Scientist: The target is a DUF5640 domain-containing protein from Bacillota: MTLATLLLALVGCGAGNIYGAWQAQAMDGLVFEFEKDGGFSVRQPDDPGNVLRGSYTLVGEAGIEILLEGGEERFSGTYAIASGELVLILSGERQYFSRYRG

The starting binder is a nanobody, numbered sequentially along its chain: QVQLQESGGGLVQPGGSLRLSCAASGDISGFVSVGWYRQAPGHQRELVAVKSVLRSTKYTESVKGRFTISRDNARKMVYLQMNSLKPEDTAVYYCNAVLLRRRGGSAVYEDYWGQGTQVTVSS

Predicted starting complex, target first:
Amino acid sequence: MTLATLLLALVGCGAGNIYGAWQAQAMDGLVFEFEKDGGFSVRQPDDPGNVLRGSYTLVGEAGIEILLEGGEERFSGTYAIASGELVLILSGERQYFSRYRG
Amino acid sequence: QVQLQESGGGLVQPGGSLRLSCAASGDISGFVSVGWYRQAPGHQRELVAVKSVLRSTKYTESVKGRFTISRDNARKMVYLQMNSLKPEDTAVYYCNAVLLRRRGGSAVYEDYWGQGTQVTVSS
Repeated sequence: MTLATLLLALVGCGAGNIYGAWQAQAMDGLVFEFEKDGGFSVRQPDDPGNVLRGSYTLVGEAGIEILLEGGEERFSGTYAIASGELVLILSGERQYFSRYRG
Repeated sequence: QVQLQESGGGLVQPGGSLRLSCAASGDISGFVSVGWYRQAPGHQRELVAVKSVLRSTKYTESVKGRFTISRDNARKMVYLQMNSLKPEDTAVYYCNAVLLRRRGGSAVYEDYWGQGTQVTVSS
């Protein structure tokens, strides 16, 4: 199943499959959250006062762009979701996430 | 209002190890990145290691495999474990943090530095 095929299946079953909270398998377990309104946040689960906010945009079939609030750098890449796992490739760096139930 | 204070520097023989610590105090919410830089006499300050929220941890080439940056969020500490030290690692080491703050409703990046700690590796 290609990434495009995965996205079409998710659109038919849920265009919002990226929505919600995801915990990185690396990066000290950072939690990324994608809101339906385009809001984006990053936090450490053991430091709840340390929340970074920003925005994201889904581009085409599997593209994503993330911008931290006040930041100048746009983090561009792709995403894929399968079997409860999110894979992000941002600025050429592949990262793996699982659903966060925190 | 953030203050960074390094500790753990000192004199060490080649091949030895040191662990640098950086204690953060004040309002440290909003960390975007934390890192270590170093400056030897007559040289420009150079990146040693940086850990950031949207990028993989980065090390300068000369320290890869020997140095490890880590973070203890509960204690508000950043560490640099330095193994297999060489005379070329002699420098003042500085802790750095970049925070994203809200000031008057606007998001602003704030950059903080410690005062530095001397690491000397005798030849």

What does the site look like?

Colleague: Target strands present a hydrophobic patch, including Phe32, Phe40, Val42, Leu52 and Leu68, bordered by acidic residues such as Asp28, Glu69, Glu73 and Glu93. The binder's CDR2 covers the patch, CDR1 meets target Asn50, and CDR3 lies along the target loop from Glu69 to Gly71. All structures and binding outcomes here are computed predictions rather than measurements.

Scientist: The first variant makes three replacements in the binder: Ser52→Arg in CDR2, with Ala107→Leu and Tyr109→Glu in CDR3. What happens?

Colleague: Predicted binding is weaker, so the starting design stays. Binder Ala107 originally rests on target Glu69, and Tyr109 on target Gly70 and Gly71, while Ser52 has no stable partner. The variant has no reliable pose to show which replacement hurts.

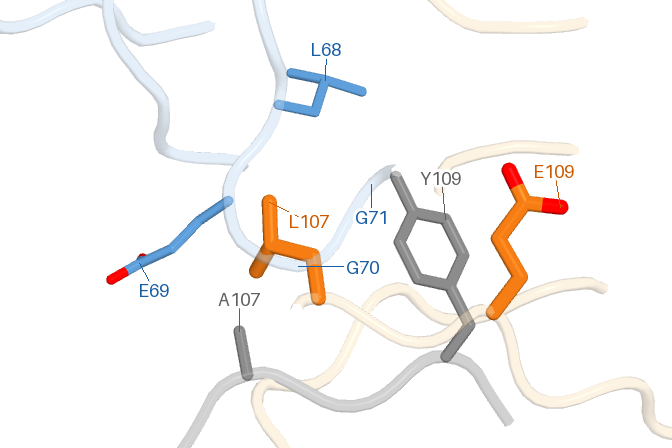
Ala107→Leu and Tyr109→Glu laid onto the earlier pose near target Glu69, Gly70 and Gly71, with old side chains gray, new ones orange and target residues blue. Dashes in these pictures mark polar contacts in a single prediction; only those that persist from model to model count as bonds in the text.

Scientist: What about Ser29→Tyr and Phe31→Tyr in CDR1, with Leu54→Met in CDR2?

Colleague: The modelled interaction gets much stronger, and this becomes the running best. Binder Met54 keeps leucine's contacts with target Phe32, Phe40, Leu68 and Phe75 and also reaches Ile66. The new tyrosines only graze the target, and position 31 loses its backbone hydrogen bond to target Asn50. Flexible methionine may fit the pocket better, though it shares the credit with the tyrosines.

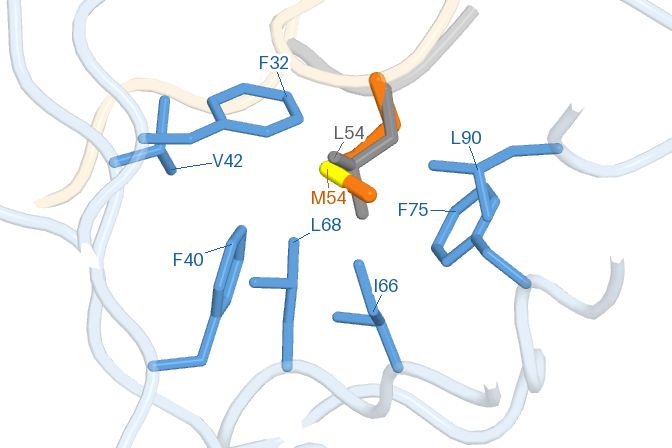
Leu54→Met among target Phe32, Phe40, Ile66, Leu68 and Phe75.

Scientist: From there, how do Tyr31→Asn, Ser56→Gly and Arg102→Leu fare?

Colleague: They are predicted to be very damaging, and no dependable pose emerges. Glycine removes the hydroxyl of binder Ser56, which hydrogen-bonds to target Glu93 and Gln95, and leucine cannot keep binder Arg102's salt bridge to target Glu69. Either loss could matter, as could shrinking position 31.

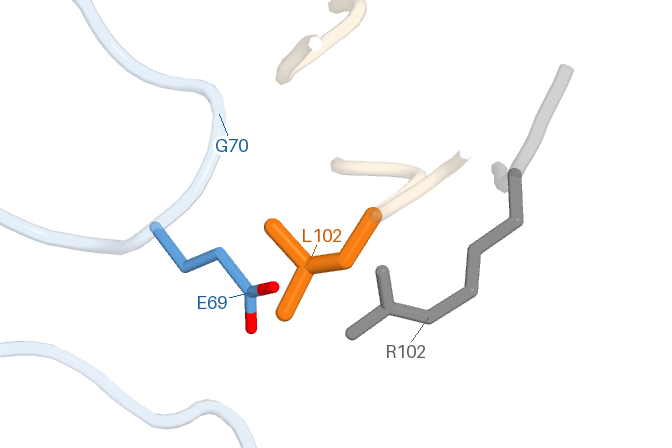
Arg102→Leu laid onto the earlier pose beside target Glu69 and Gly70.

Scientist: And Leu100→Ile alone, in CDR3?

Colleague: It is predicted to be tolerated, with no real gain, so the running best stays. Both side chains lie against target Leu52, as might be expected of hydrophobic residues of equal size.

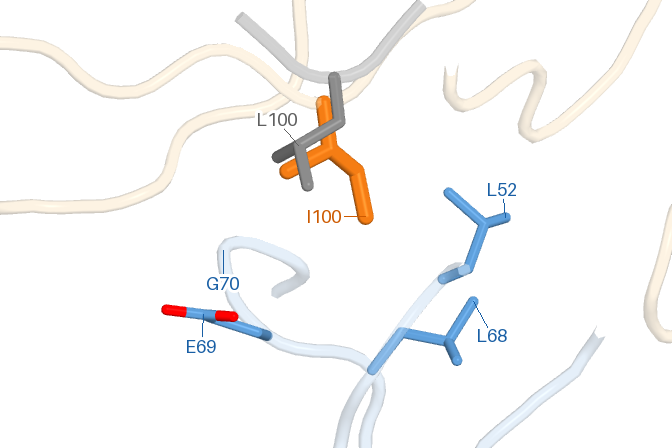
Leu100→Ile near target Leu52 and Leu68.

Scientist: What about Tyr31→Asn, Ser56→Asn and Tyr109→Lys together?

Colleague: Predicted binding is about the same, and none is kept. Binder Asn31 only brushes the target, as tyrosine does. Asn56 retains the backbone hydrogen bond to target Glu93 but loses serine's other bonds, and Lys109 lets go of the target's glycine loop. Binder Leu100 shifts from target Leu52 to Leu68, Gly70 and Gly71, which may compensate.

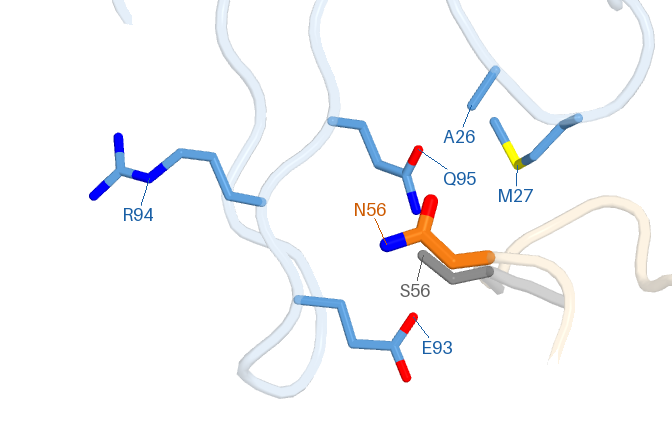
Ser56→Asn beside target Glu93 and Gln95.

Scientist: What does Val53→Met do by itself in CDR2?

Colleague: That variant is predicted to bind far more weakly. Methionine keeps valine's contacts with target Leu30, Val42 and Leu52 and adds Arg43, so the contacts don't explain the drop.

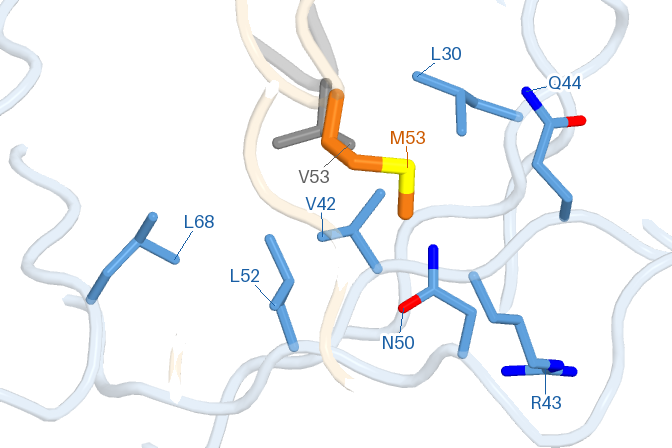
Val53→Met against target Leu30, Val42, Arg43 and Leu52.

Scientist: How about Tyr29→Asn, Arg55→Ala and Tyr109→Phe?

Colleague: The predicted effect is strongly negative, and the pose becomes uncertain. Alanine removes binder Arg55's salt bridge to target Glu73. Phenylalanine lacks the hydroxyl of binder Tyr109, which hydrogen-bonds to the target's Glu69 backbone, while Tyr29 has little contact to lose. The lost charge is a plausible cause, but it isn't isolated.

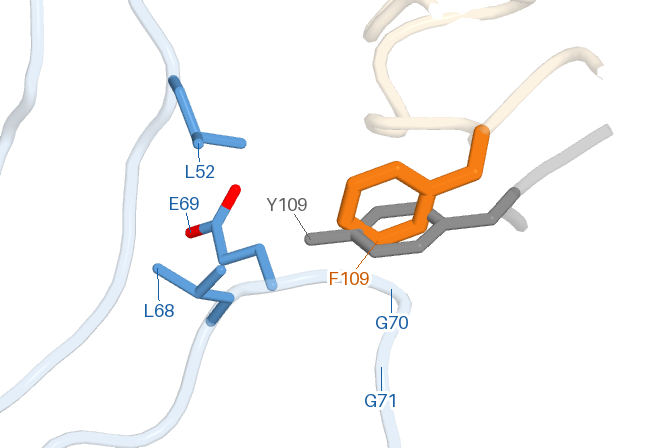
Tyr109→Phe near target Glu69, Gly70 and Gly71.

Scientist: Suppose Arg55→Leu comes with Ala107→Leu and Tyr109→Glu?

Colleague: The modelled interaction gets weaker. Binder Leu55 trades the salt bridge for packing on target Phe75, Leu90, Ser91 and Glu93. Leu107 still touches target Glu69, but binder Arg102 loses its bridge there. Binder Glu109 gains a backbone hydrogen bond with target Gly70 while sitting near the like charge of Glu72. The extra packing apparently cannot offset the poorer charge pairing.

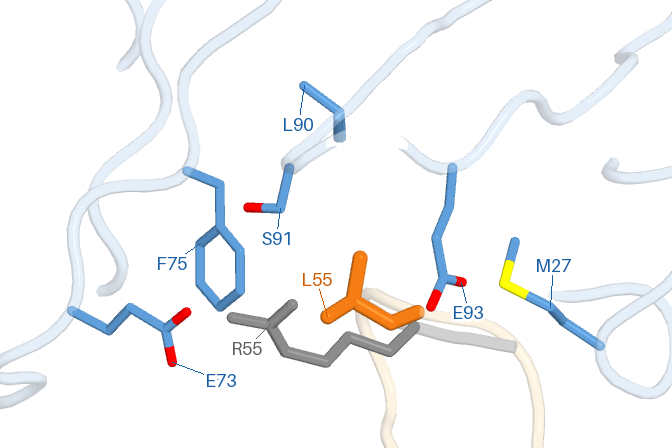
Arg55→Leu near target Glu73, Phe75, Leu90, Ser91 and Glu93.

Scientist: And Arg55→His alone?

Colleague: Predicted binding is much weaker. Histidine, shorter and mostly neutral, loses the bridge to target Glu73 and only skims Met27 and Glu93. Its neighbours loosen too: binder Met54 leaves target Phe32, and binder Ser56 loses its bond to target Gln95. This suggests arginine's reach and charge help seat CDR2.

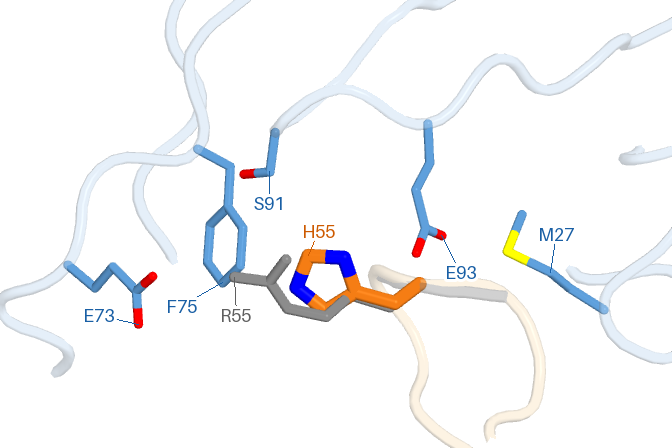
Arg55→His near target Met27, Glu73 and Glu93.

Scientist: What comes of Val108→Thr in CDR3?

Colleague: It is predicted to be advantageous, giving a new running best. Valine has no lasting target contact, and threonine just brushes target Gly70. Binder Lys51 gains packing on target Asp28, and framework Asn73 on target Asp46. A polar residue may suit this edge position, though the contacts offer little explanation.

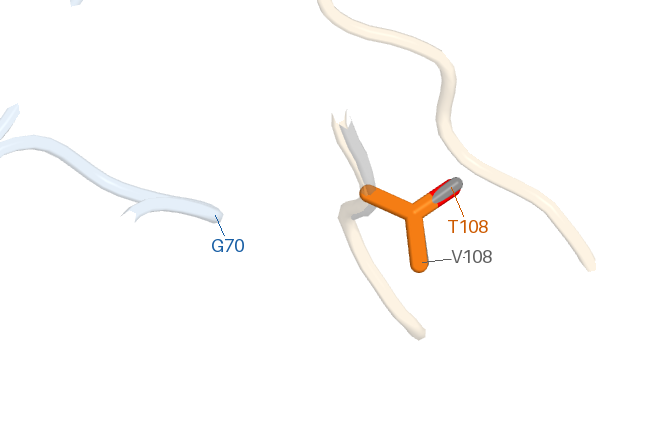
Val108→Thr beside target Gly70.

Scientist: On that background, what about Ser52→Pro, Val53→Ile and Tyr109→Glu?

Colleague: The predicted effect is negative. Binder Ile53 touches target Leu30, Val42 and Leu52, where valine now meets only Val42, and Glu109 bonds to the target backbone at Gly70 and Glu72. But Pro52 loses serine's faint touch on target Leu30, binder Val32 leaves target Leu52, and binder Asn73 loses its hydrogen bond to target Asp46. Proline may distort CDR2, though its effect isn't separable.

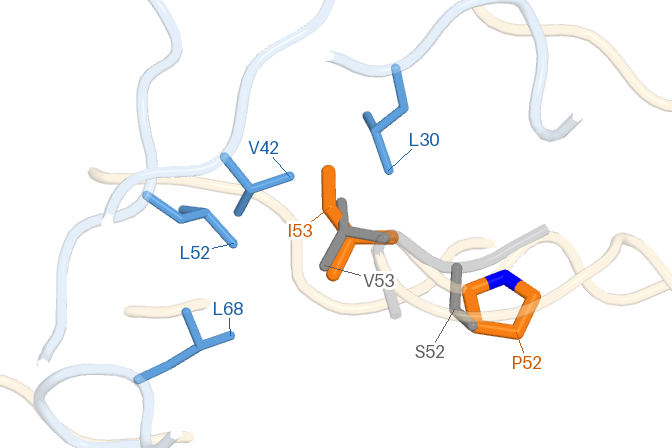
Val53→Ile and Ser52→Pro near target Leu30, Val42 and Leu52.

Scientist: And Val53→Met, Leu100→Ile and Tyr109→Glu together?

Colleague: This variant is predicted to bind more tightly and becomes the running best. Binder Met53 spans target Leu30, Val42, Arg43 and Leu52, and Ile100 moves off target Leu52 to lie along Leu68, Glu69 and Gly70. Binder Glu109 hydrogen-bonds to the target backbone at Gly70 and Glu72, despite the latter's like charge. Framework Arg71 also gains a salt bridge to target Asp47.

On the earlier background, Met53 alone is predicted to be very damaging and Ile100 neutral, so context evidently matters. Perhaps the shift at position 100 leaves room for methionine.

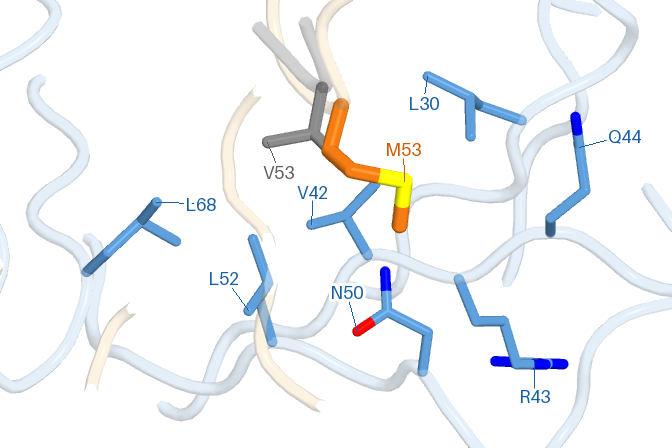
Val53→Met beside target Leu30, Val42, Arg43 and Leu52.

Scientist: From there, how do Met54→Tyr, Arg102→Ser and Ala107→Arg fare?

Colleague: The modelled interaction gets far weaker, with no trustworthy pose. Tyrosine may crowd binder Met54's pocket, serine gives up the salt bridge to target Glu69, and arginine adds bulk where alanine touches that same glutamate. Any of these could contribute.

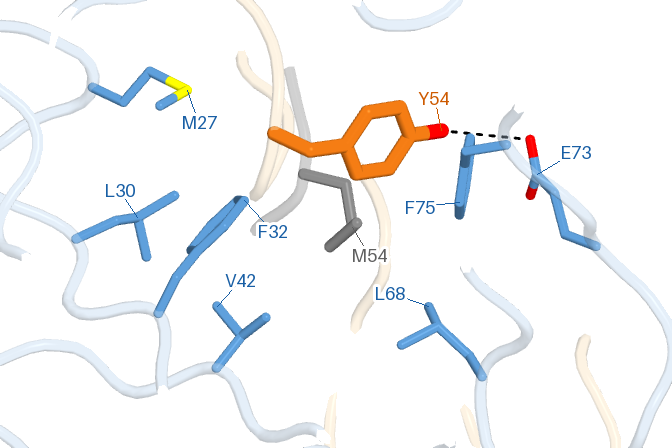
Met54→Tyr near target Phe32, Val42, Leu68 and Phe75.

Scientist: What about Tyr31→Asn on its own?

Colleague: It is predicted to be highly damaging, and the binder has no convincing placement. In the running best, Tyr31 packs against target Asn50 and hydrogen-bonds to it through the backbone. The earlier variant that tolerates asparagine starts from a tyrosine making only glancing contact, so the larger side chain may matter more once CDR1 sits closely.

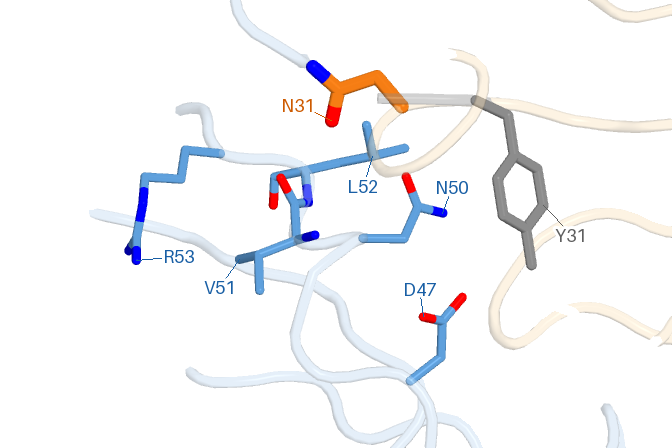
Tyr31→Asn laid onto the earlier pose near target Asn50 and Leu52.

Scientist: And Gly30→Ser, Tyr31→Arg and Met53→Ile?

Colleague: Predicted binding is far weaker. Binder Ser30 and Arg31 keep the contacts with target Asn50, and Arg31 forms a salt bridge to target Asp47, while binder Arg71 switches from Asp47 to target Asp28. Binder Ile53 lacks methionine's contacts with target Leu30 and Arg43, and both Met54 and Ile100 leave target Leu68. The thinner hydrophobic packing may outweigh the new bridge.

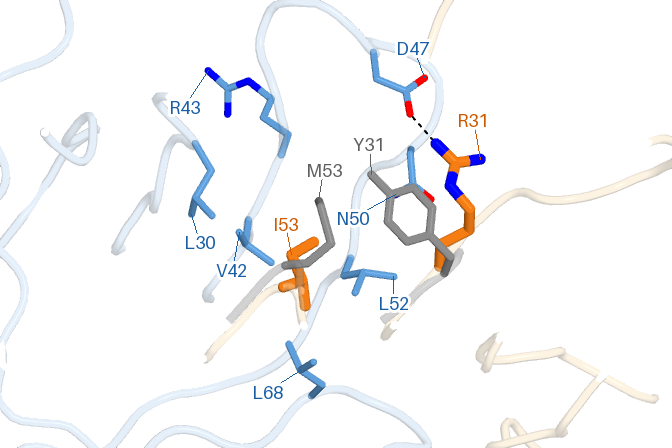
Met53→Ile and Tyr31→Arg near target Val42, Asp47, Asn50 and Leu52.

Scientist: What does Met54→Tyr do alone?

Colleague: The predicted effect is severely negative, again without a reliable pose. Binder Met54 nestles among target Phe32, Phe40, Val42, Leu68 and Phe75. Both leucine and methionine fit this pocket, so tyrosine's rigid ring and polar hydroxyl probably suit it poorly.

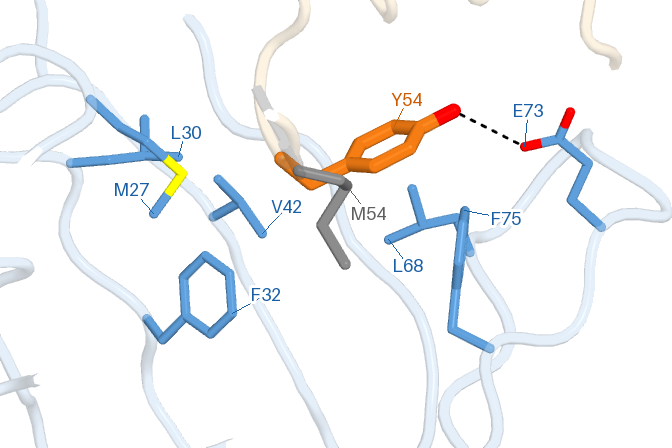
Met54→Tyr among target Phe32, Val42, Leu68 and Phe75.

Scientist: Which design is best overall?

Colleague: The one carrying Ser29→Tyr, Phe31→Tyr, Val53→Met, Leu54→Met, Leu100→Ile, Val108→Thr and Tyr109→Glu. It is predicted to bind far more tightly than the start, with a confidently modelled interface: QVQLQESGGGLVQPGGSLRLSCAASGDIYGYVSVGWYRQAPGHQRELVAVKSMMRSTKYTESVKGRFTISRDNARKMVYLQMNSLKPEDTAVYYCNAVLIRRRGGSATEEDYWGQGTQVTVSS

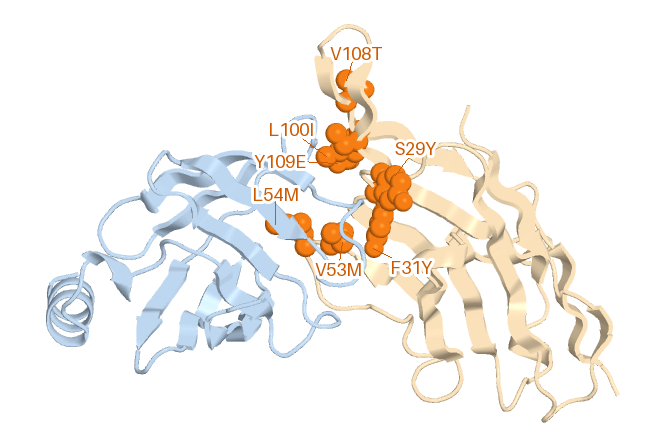
The final complex, with the target pale blue, the binder pale orange and side chains that differ from the start as orange spheres.

Scientist: So what does this target want from a binder?

Colleague: The predictions favor a hydrophobic centre with charged and polar partners around it. In the binder, that means flexible methionine at 54 for the phenylalanine-lined pocket, and methionine at 53 only in company with Ile100 and Glu109. Arg55 pairs with target Glu73, and the best design also keeps binder Lys51, Arg71 and Arg102 against target Asp28, Asp47 and Glu69. Binder Ser56 supplies hydrogen bonds, Tyr31 holds target Asn50, and threonine is favored over valine at 108.

The predictions argue against tyrosine at 54, giving up arginine at 55, and asparagine at 31 once CDR1 is closely seated. They also caution against judging a replacement by added contacts alone, or assuming its effect carries over to another background.